Substitutions in an antibody Fv directed at an SCP2 domain-containing protein

The target was an SCP2 domain-containing protein from Agaricomycetes: MSDIKVEGFKSSETLAALATVFEAYSEDQKKAQIKKTNGIFELRVKNAEGKEAIWTIDMKTTGSVYKGGAKSKPNVTILLSDDTFQQLADGKLDGQKAFMTGKLKTKGNMMFATKLDGVLKATKTKAKL

The starting Fv, numbered sequentially along its heavy (H:) and light (L:) chains, was: VH: EVQLVQSGAEVKKPGESLKISCKGSGYDFENSITGWVRQMPGKGLEWMGDIIPLFDRSTYSEKFKVQVTISADKSISTAYLQWSSLKASDTAMYYCARRPLNTPDDDGEYSIYWGQGTLVTVSS VL: DIVMTQTPLSLSVTPGQPASISCRSSQSVVDPWDVKELHWYLQKPGQSPQLLIYKGSNRASGVPDRFSGSGSGTDFTLKISRVEAEDVGVYYCSQLLQFPHTFGQGTKVEIK

Computed backbone of the complex, before any changes:
Amino acid sequence: MSDIKVEGFKSSETLAALATVFEAYSEDQKKAQIKKTNGIFELRVKNAEGKEAIWTIDMKTTGSVYKGGAKSKPNVTILLSDDTFQQLADGKLDGQKAFMTGKLKTKGNMMFATKLDGVLKATKTKAKL
Amino acid sequence: EVQLVQSGAEVKKPGESLKISCKGSGYDFENSITGWVRQMPGKGLEWMGDIIPLFDRSTYSEKFKVQVTISADKSISTAYLQWSSLKASDTAMYYCARRPLNTPDDDGEYSIYWGQGTLVTVSS
Amino acid sequence: DIVMTQTPLSLSVTPGQPASISCRSSQSVVDPWDVKELHWYLQKPGQSPQLLIYKGSNRASGVPDRFSGSGSGTDFTLKISRVEAEDVGVYYCSQLLQFPHTFGQGTKVEIK
């Protein structure tokens, strides 16, 4: 939790919440999410001050979120602003629209990029339960 | 060879429907962006909207999103621009244009190719 | 919407002389990867538009080296080092950074 949060990045709080949701999963729930998503997302986020930070969502091997670049070859590297990340997490913007409008740029398999908003929705579902 | 071949000129009356086409060849149609551009007589270019066939997703300029429908048929590499009810003010030349998907590491030739245009005339 | 403003709107050039067209955007057209989403087209009389310059400064395939693009942020320039008769037409700049994608008003280039 504390390792994920980075001052000046609203996205880091959302990512920390996501990590908590994934840690609460049973092994069967983790396996199901891994099977559904089957991807490693490397996120390169730029905040309003122009600072960059990197996180990884591993939904292929570990079912976890961590600070820093992917420890295994990522399926996709996604470049976006802190604000765009929060719009995706809040459900105000979907991944396909973010890609089409240039708010999100990808390296690697862009089909995975369009799944990002779905992965982030786990924070909303868990928070209600 | 990259080509975008548009359907032929149309002469229509107000209130009629119309669907014009843009067939792409020589490139990966499914993994490209096809846009539609209007040019009114003696005027400049206006972007109307885009489609990415891979996502089956269209995005529109606010000006046009109630006016037209953009669609594609991946099986025949063809994009469409469609009106349910034409107006005289729809008289214009309509172009389709293909551009590659945006990626940070674009190793292939980056180019934007245009169709030959479809003249649509709407008059009483 | 990002407004694209071209100057001049009309240009009459003696053959062999240089020409310069300015394109100014109401906000930056540079993406987070420092890619300039600014493109230049030529529409020759009776023809569809054709790409001249992409991403600020790159010449499209088959475009003569007398055409060059420069600029960043909100200010971009297309230069023709020596105008030829075949360069007659309307030149458009366009931004593809965000929706709606927008064009400048066009610059008509003629030979005098």

All structures and effects on binding described here were inferred by computation, and none was measured.

(1) The first candidate combined D to K at position H:50 with T to R at position H:59, and ranked about level with its parent, the starting design. Both original CDR-H2 residues had only grazed M100 of the target (whose residues carry no prefix). H:K50 lay against M100 and hydrogen-bonded to its backbone, and H:R59 reached M100 and T101, while H:F55 lost contact with M111. The added contacts brought no net predicted benefit, and the parent was retained.

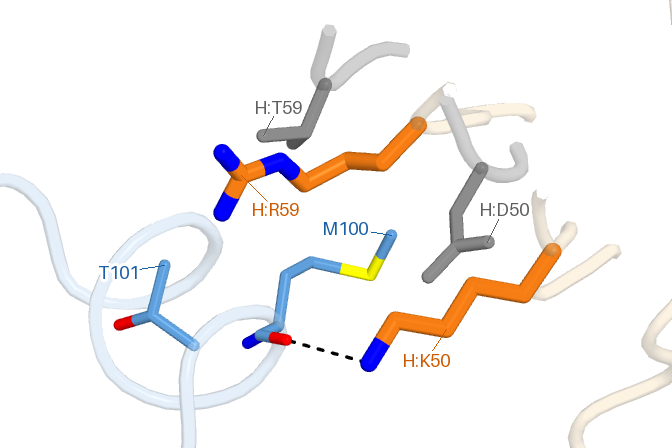
T to R at H:59 and D to K at H:50, with old side chains in gray, new ones in orange, and target M100 and T101 in blue. Dashes in these pictures mark polar contacts in a single prediction; the text counts only contacts that most of the models share.

(2) R to H at position H:57, together with N to I at position H:102, was predicted to be very harmful. H:R57 had formed a salt bridge with D94, hydrogen-bonded to Q96 and rested against M100, whereas H:N102 had only brushed F99 and K105. The candidate could not be placed reliably on the target and was discarded. A shorter, mostly neutral histidine probably could not replace the arginine, although the two substitutions were not tested separately.

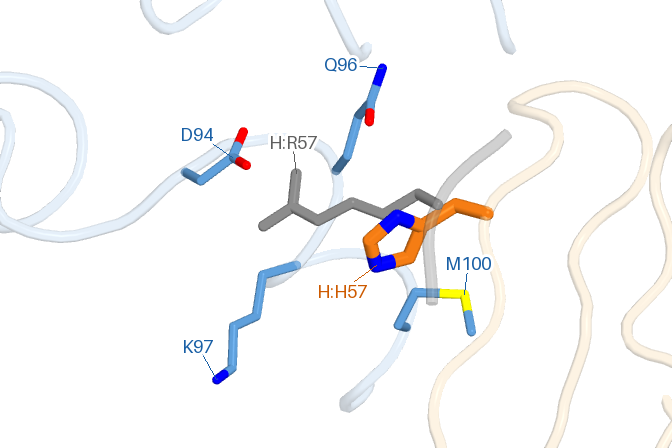
R to H at H:57, with target D94, Q96, K97 and M100.

(3) With W to D at position L:33, the design ranked far worse, and the parent stood. This CDR-L1 tryptophan had lain against L79, in a target strand, and without it no dependable binding arrangement emerged. A small, charged aspartate was presumably a poor replacement for a broad ring covering a leucine.

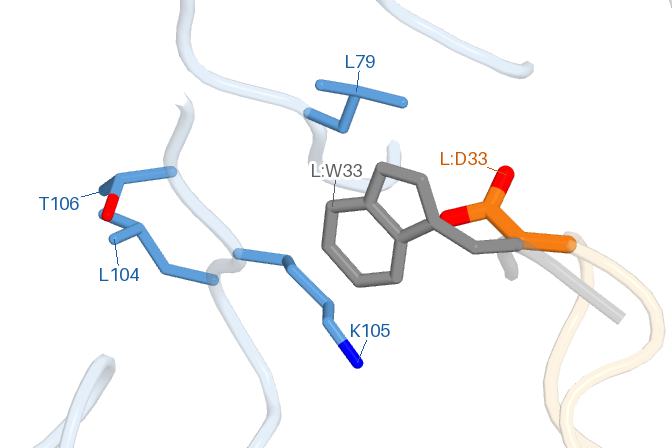
W to D at L:33, overlaid on the parent's pose, with target L79, L104, K105 and T106.

(4) P to I at position L:32 was computed to be favorable. The proline had scarcely reached K46, but the isoleucine packed against K46 and S81 and made a hydrogen bond to K46 through its own backbone. Proline restricts the main chain and lacks an amide hydrogen, so its removal may have helped CDR-L1 settle against these strands. This candidate became the parent.

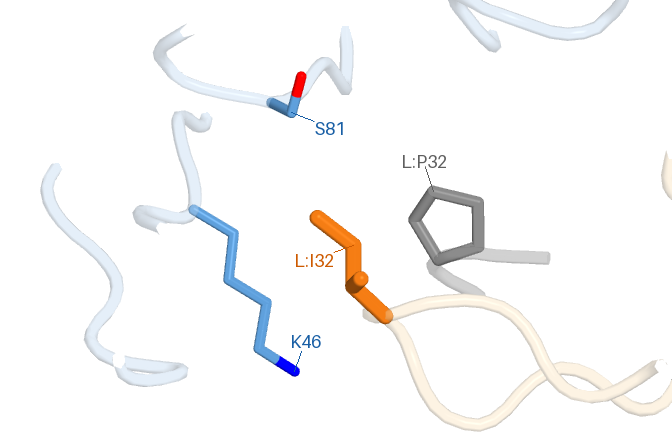
P to I at L:32, with target K46 and S81.

(5) D to E at position H:106 was predicted to be harmless but no improvement, and was not kept. The CDR-H3 aspartate had only marginal contact with K107, and the glutamate found no consistent partner. Lengthening an acidic side chain at the edge of the interface apparently mattered little.

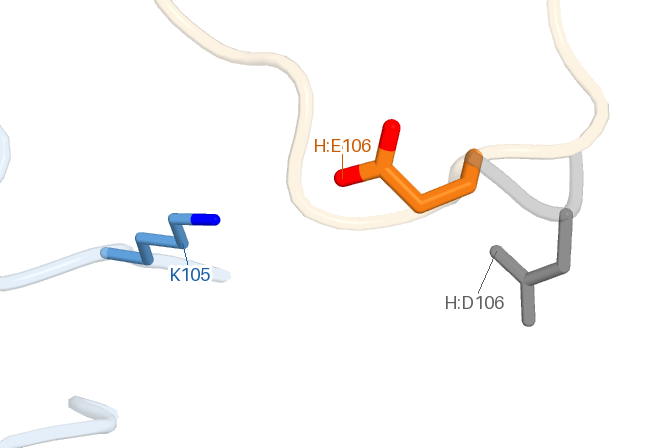
D to E at H:106, with the parent overlaid on the new pose and target K105 drawn.

(6) Pairing I to V at position H:52 with F to W at position H:55 gave a candidate that ranked better and replaced the parent. Valine preserved the contact with M100. Tryptophan kept the phenylalanine's contacts with Q96, F99 and T114 and extended to M100 and M110. Elsewhere, H:I33 met F99, L:D31 met K105, and H:N102 hydrogen-bonded to the M110 backbone. The larger ring plausibly covered this mostly nonpolar helical surface more fully, but the credit belonged to the pair.

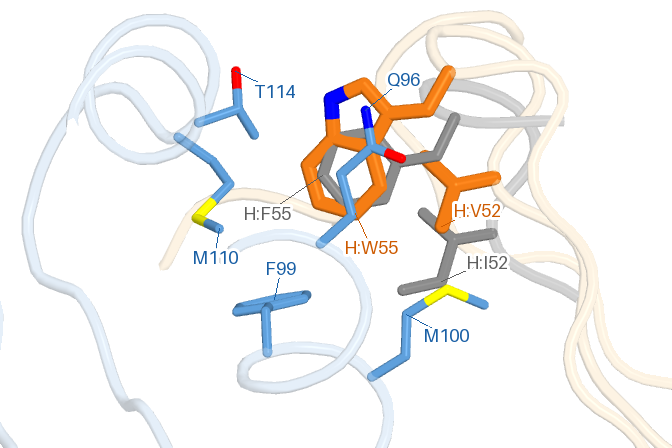
F to W at H:55 and I to V at H:52, with target Q96, F99, M100, M110 and T114.

(7) L to A at position H:101 was predicted to be helpful and was carried forward. Despite its size, this CDR-H3 alanine touched F99 and M110, as leucine had. H:V52 gained contact with F99 and H:L54 with M110, while the contacts of H:W55 with M100 and L:D31 with K105 disappeared, as did the hydrogen bond from H:N102 to M110. The smaller residue may have eased crowding around F99 and M110, though this mixed exchange did not clearly explain the gain.

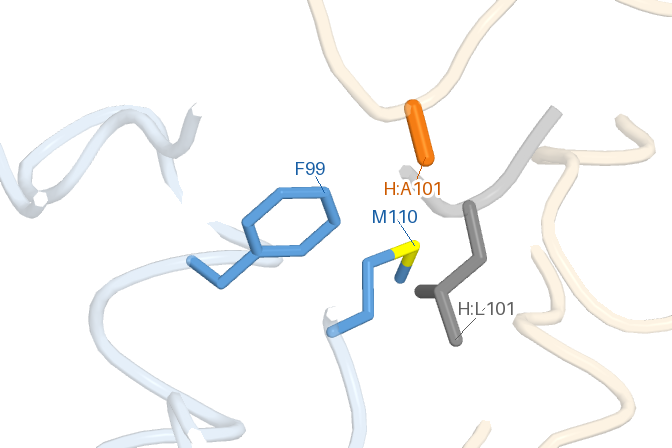
L to A at H:101, with target F99 and M110.

(8) The combination of S to F at position H:58 and W to F at position L:33 was computed to be unfavorable. Position H:58 remained at the fringe of M100. At L:33, phenylalanine retained K46 and L79 and added L80, but gave up the tryptophan's contacts with R44 and E52. That reduced reach across the strands may have outweighed a new salt bridge between L:D34 and K46, although a cost at H:58 could not be excluded. Neither substitution was kept.

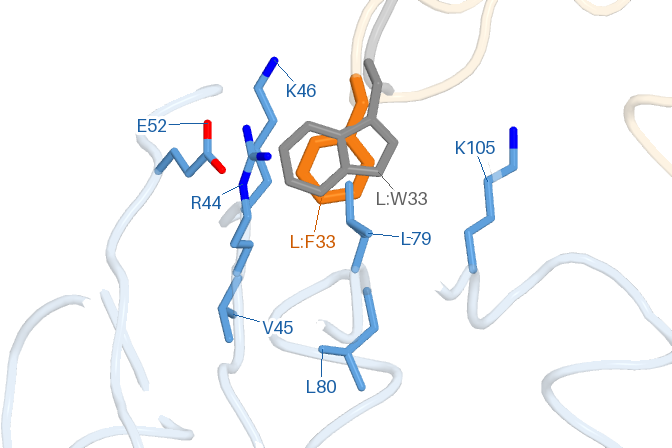
W to F at L:33, with target residues including R44, K46, E52, L79 and L80.

(9) A candidate carrying W to L at position H:55 and R to E at position H:57 ranked far worse and was dropped. Leucine still met F99, M110 and T114 but no longer Q96. Glutamate lay against Q96 and M100 without the arginine's salt bridge to D94 or hydrogen bond to Q96. H:V52 exchanged F99 for M110, H:A101 lost F99, and H:T59 lost M100. Placing a negative charge near D94 while shrinking a nearby side chain probably disturbed the whole patch.

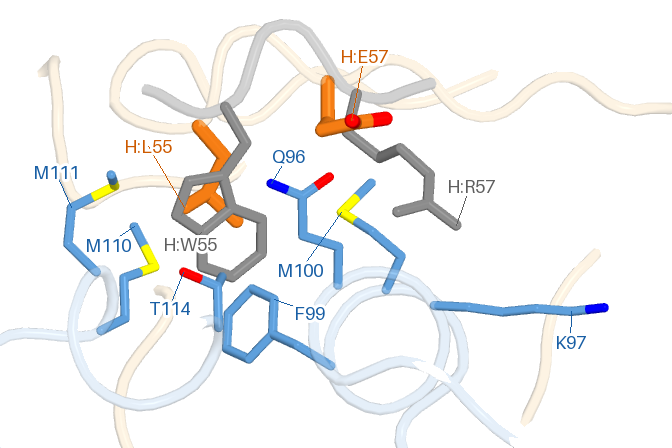
W to L at H:55 and R to E at H:57, with target residues including Q96, F99, M100, M110 and T114.

(10) I to L at position H:33, in CDR-H1, was predicted to be harmful, so isoleucine stayed. Both isomers contacted F99, but with leucine present H:A101 lost touch with M110. Since the two are alike in size and hydrophobicity, the position of the branch seemed to matter for the fit.

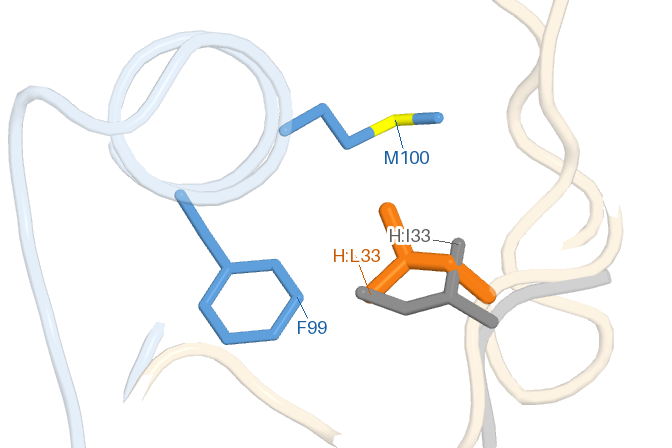
I to L at H:33, with target F99 and M100.

(11) T to L at position H:59 and T to Y at position H:103 were together computed to be favorable. Leucine contacted M100, as threonine had. Tyrosine preserved the main-chain hydrogen bond between H:103 and T106 and added packing against L79, K105 and K107, while H:V52 lost F99. An aromatic ring can lie along leucine and the aliphatic stems of lysines, which offered a plausible explanation, though its effect was not isolated. Both substitutions entered the parent.

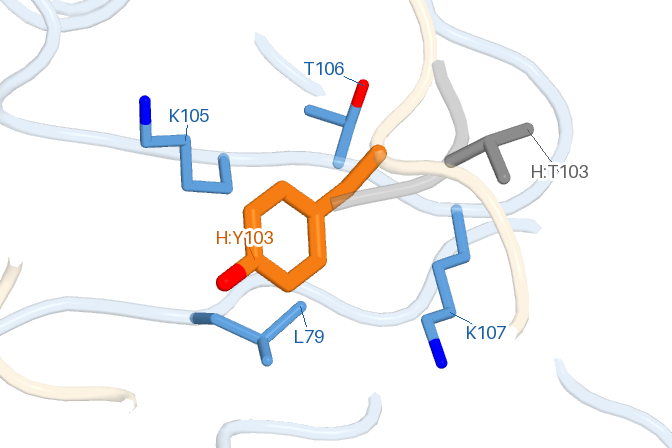
T to Y at H:103, with target L79, K105, T106 and K107.

(12) With L to I at position H:54 and I to W at position L:32, the design ranked worse, leaving the parent unchanged. H:I54 kept M111 but lost M110. L:W32 maintained both the packing and the backbone hydrogen bond with K46 but lost S81. Either loss could have contributed, and the extra bulk of tryptophan reached no new partner.

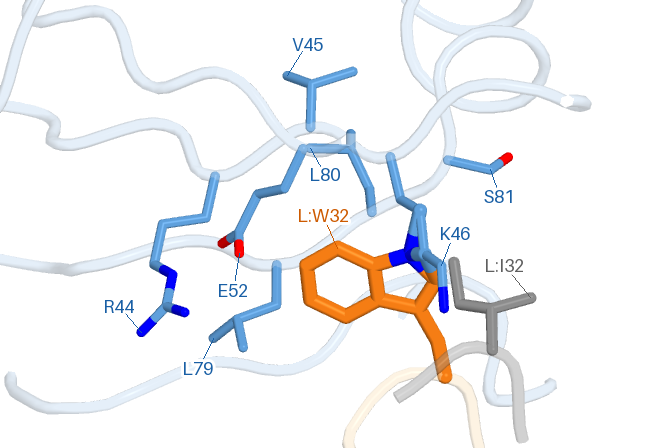
I to W at L:32, with target residues including R44, K46, L79 and S81.

(13) N to Y at position H:31, combined with I to E at position L:32, was computed to be about neutral and was not adopted. Tyrosine rested against M110, which asparagine had only skimmed. Glutamate kept both interactions with K46 but lost S81, and L:D31 regained K105. Gains and losses may have cancelled. Alternatively, L:32 may have mattered mainly for its backbone hydrogen bond, which isoleucine, tryptophan and glutamate all made.

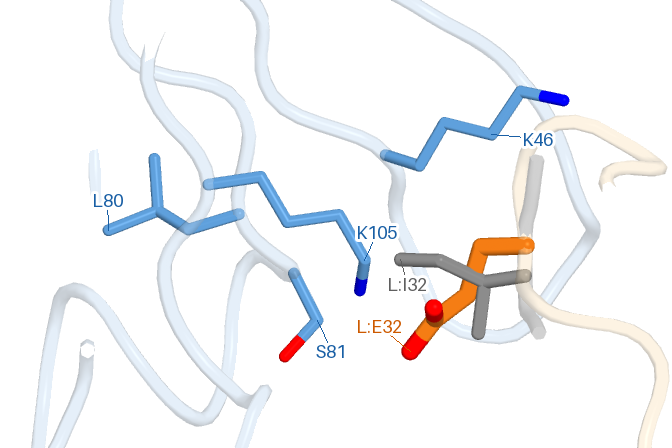
I to E at L:32, with target K46, L80, S81 and K105.

(14) L to I at position L:97 ranked about the same as the parent, which was retained. Both side chains at this CDR-L3 position made only glancing contact with T101 and G102, probably too little for their shapes to matter.

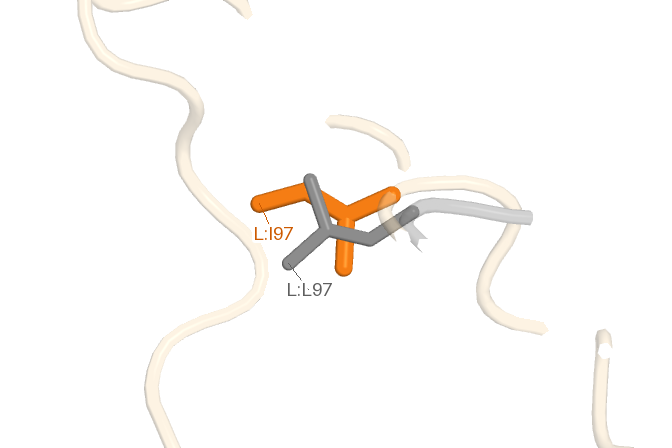
L to I at L:97, with no target residue near enough to be drawn.

(15) S to I at position H:58 together with L to Q at position H:59 was predicted to be harmful and was set aside. Position H:58 still hardly reached M100, H:59 still lay against it, and H:R57 gained contact with K97, so the contacts did not explain the result. Glutamine may have suited the methionine less well than leucine, or a larger residue at H:58 may have strained CDR-H2.

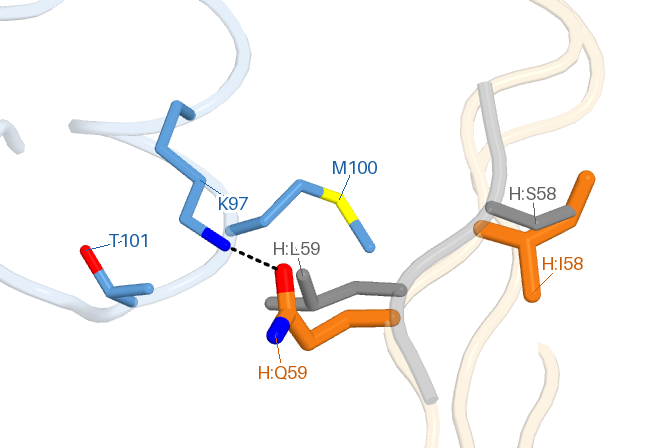
L to Q at H:59 and S to I at H:58, with target K97, M100 and T101.

The best design overall was candidate 11, which ranked far better than the start and had a confidently predicted interface. It differed from the start by carrying H:V52, H:W55, H:L59, H:A101, H:Y103 and L:I32.

Its sequence was: VH: EVQLVQSGAEVKKPGESLKISCKGSGYDFENSITGWVRQMPGKGLEWMGDIVPLWDRSLYSEKFKVQVTISADKSISTAYLQWSSLKASDTAMYYCARRPANYPDDDGEYSIYWGQGTLVTVSS VL: DIVMTQTPLSLSVTPGQPASISCRSSQSVVDIWDVKELHWYLQKPGQSPQLLIYKGSNRASGVPDRFSGSGSGTDFTLKISRVEAEDVGVYYCSQLLQFPHTFGQGTKVEIK

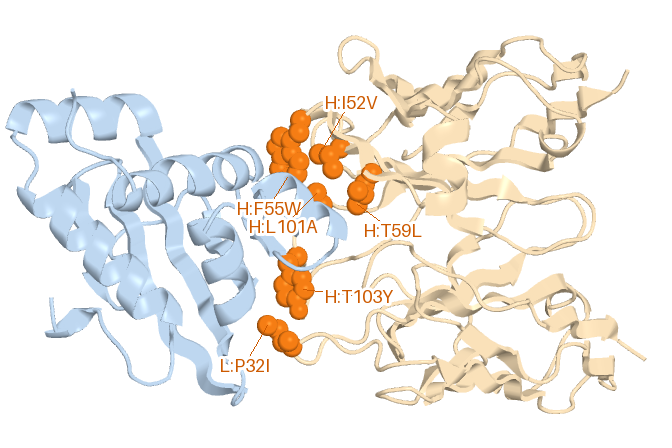
The whole final complex, with the target in pale blue, the binder in pale orange, and side chains that differ from the start as orange spheres.

On the target's helical surface around F99, M100 and M110, the predictions favored closely fitted nonpolar side chains: a large aromatic at H:55, a small residue at H:101 and isoleucine at H:33, accompanied by valine at H:52 and leucines at H:54 and H:59. At its edge, they favored arginine at H:57 to engage D94 and Q96. Along the strands, the preferred design had tryptophan at L:33, tyrosine at H:103, and a residue such as isoleucine at L:32 whose backbone could bond to K46. In that model, H:N102 hydrogen-bonded to T106 and the G108 backbone, and the acidic H:D105 and L:E37 paired with K107 and K105, respectively.

The predictions argued against aspartate at L:33, proline at L:32, and leucine at H:33 or H:101. From paired substitutions only, they also discouraged replacing H:R57, shrinking H:W55 or enlarging H:S58. Conservative changes at the peripheral positions H:106 and L:97 offered no predicted gain.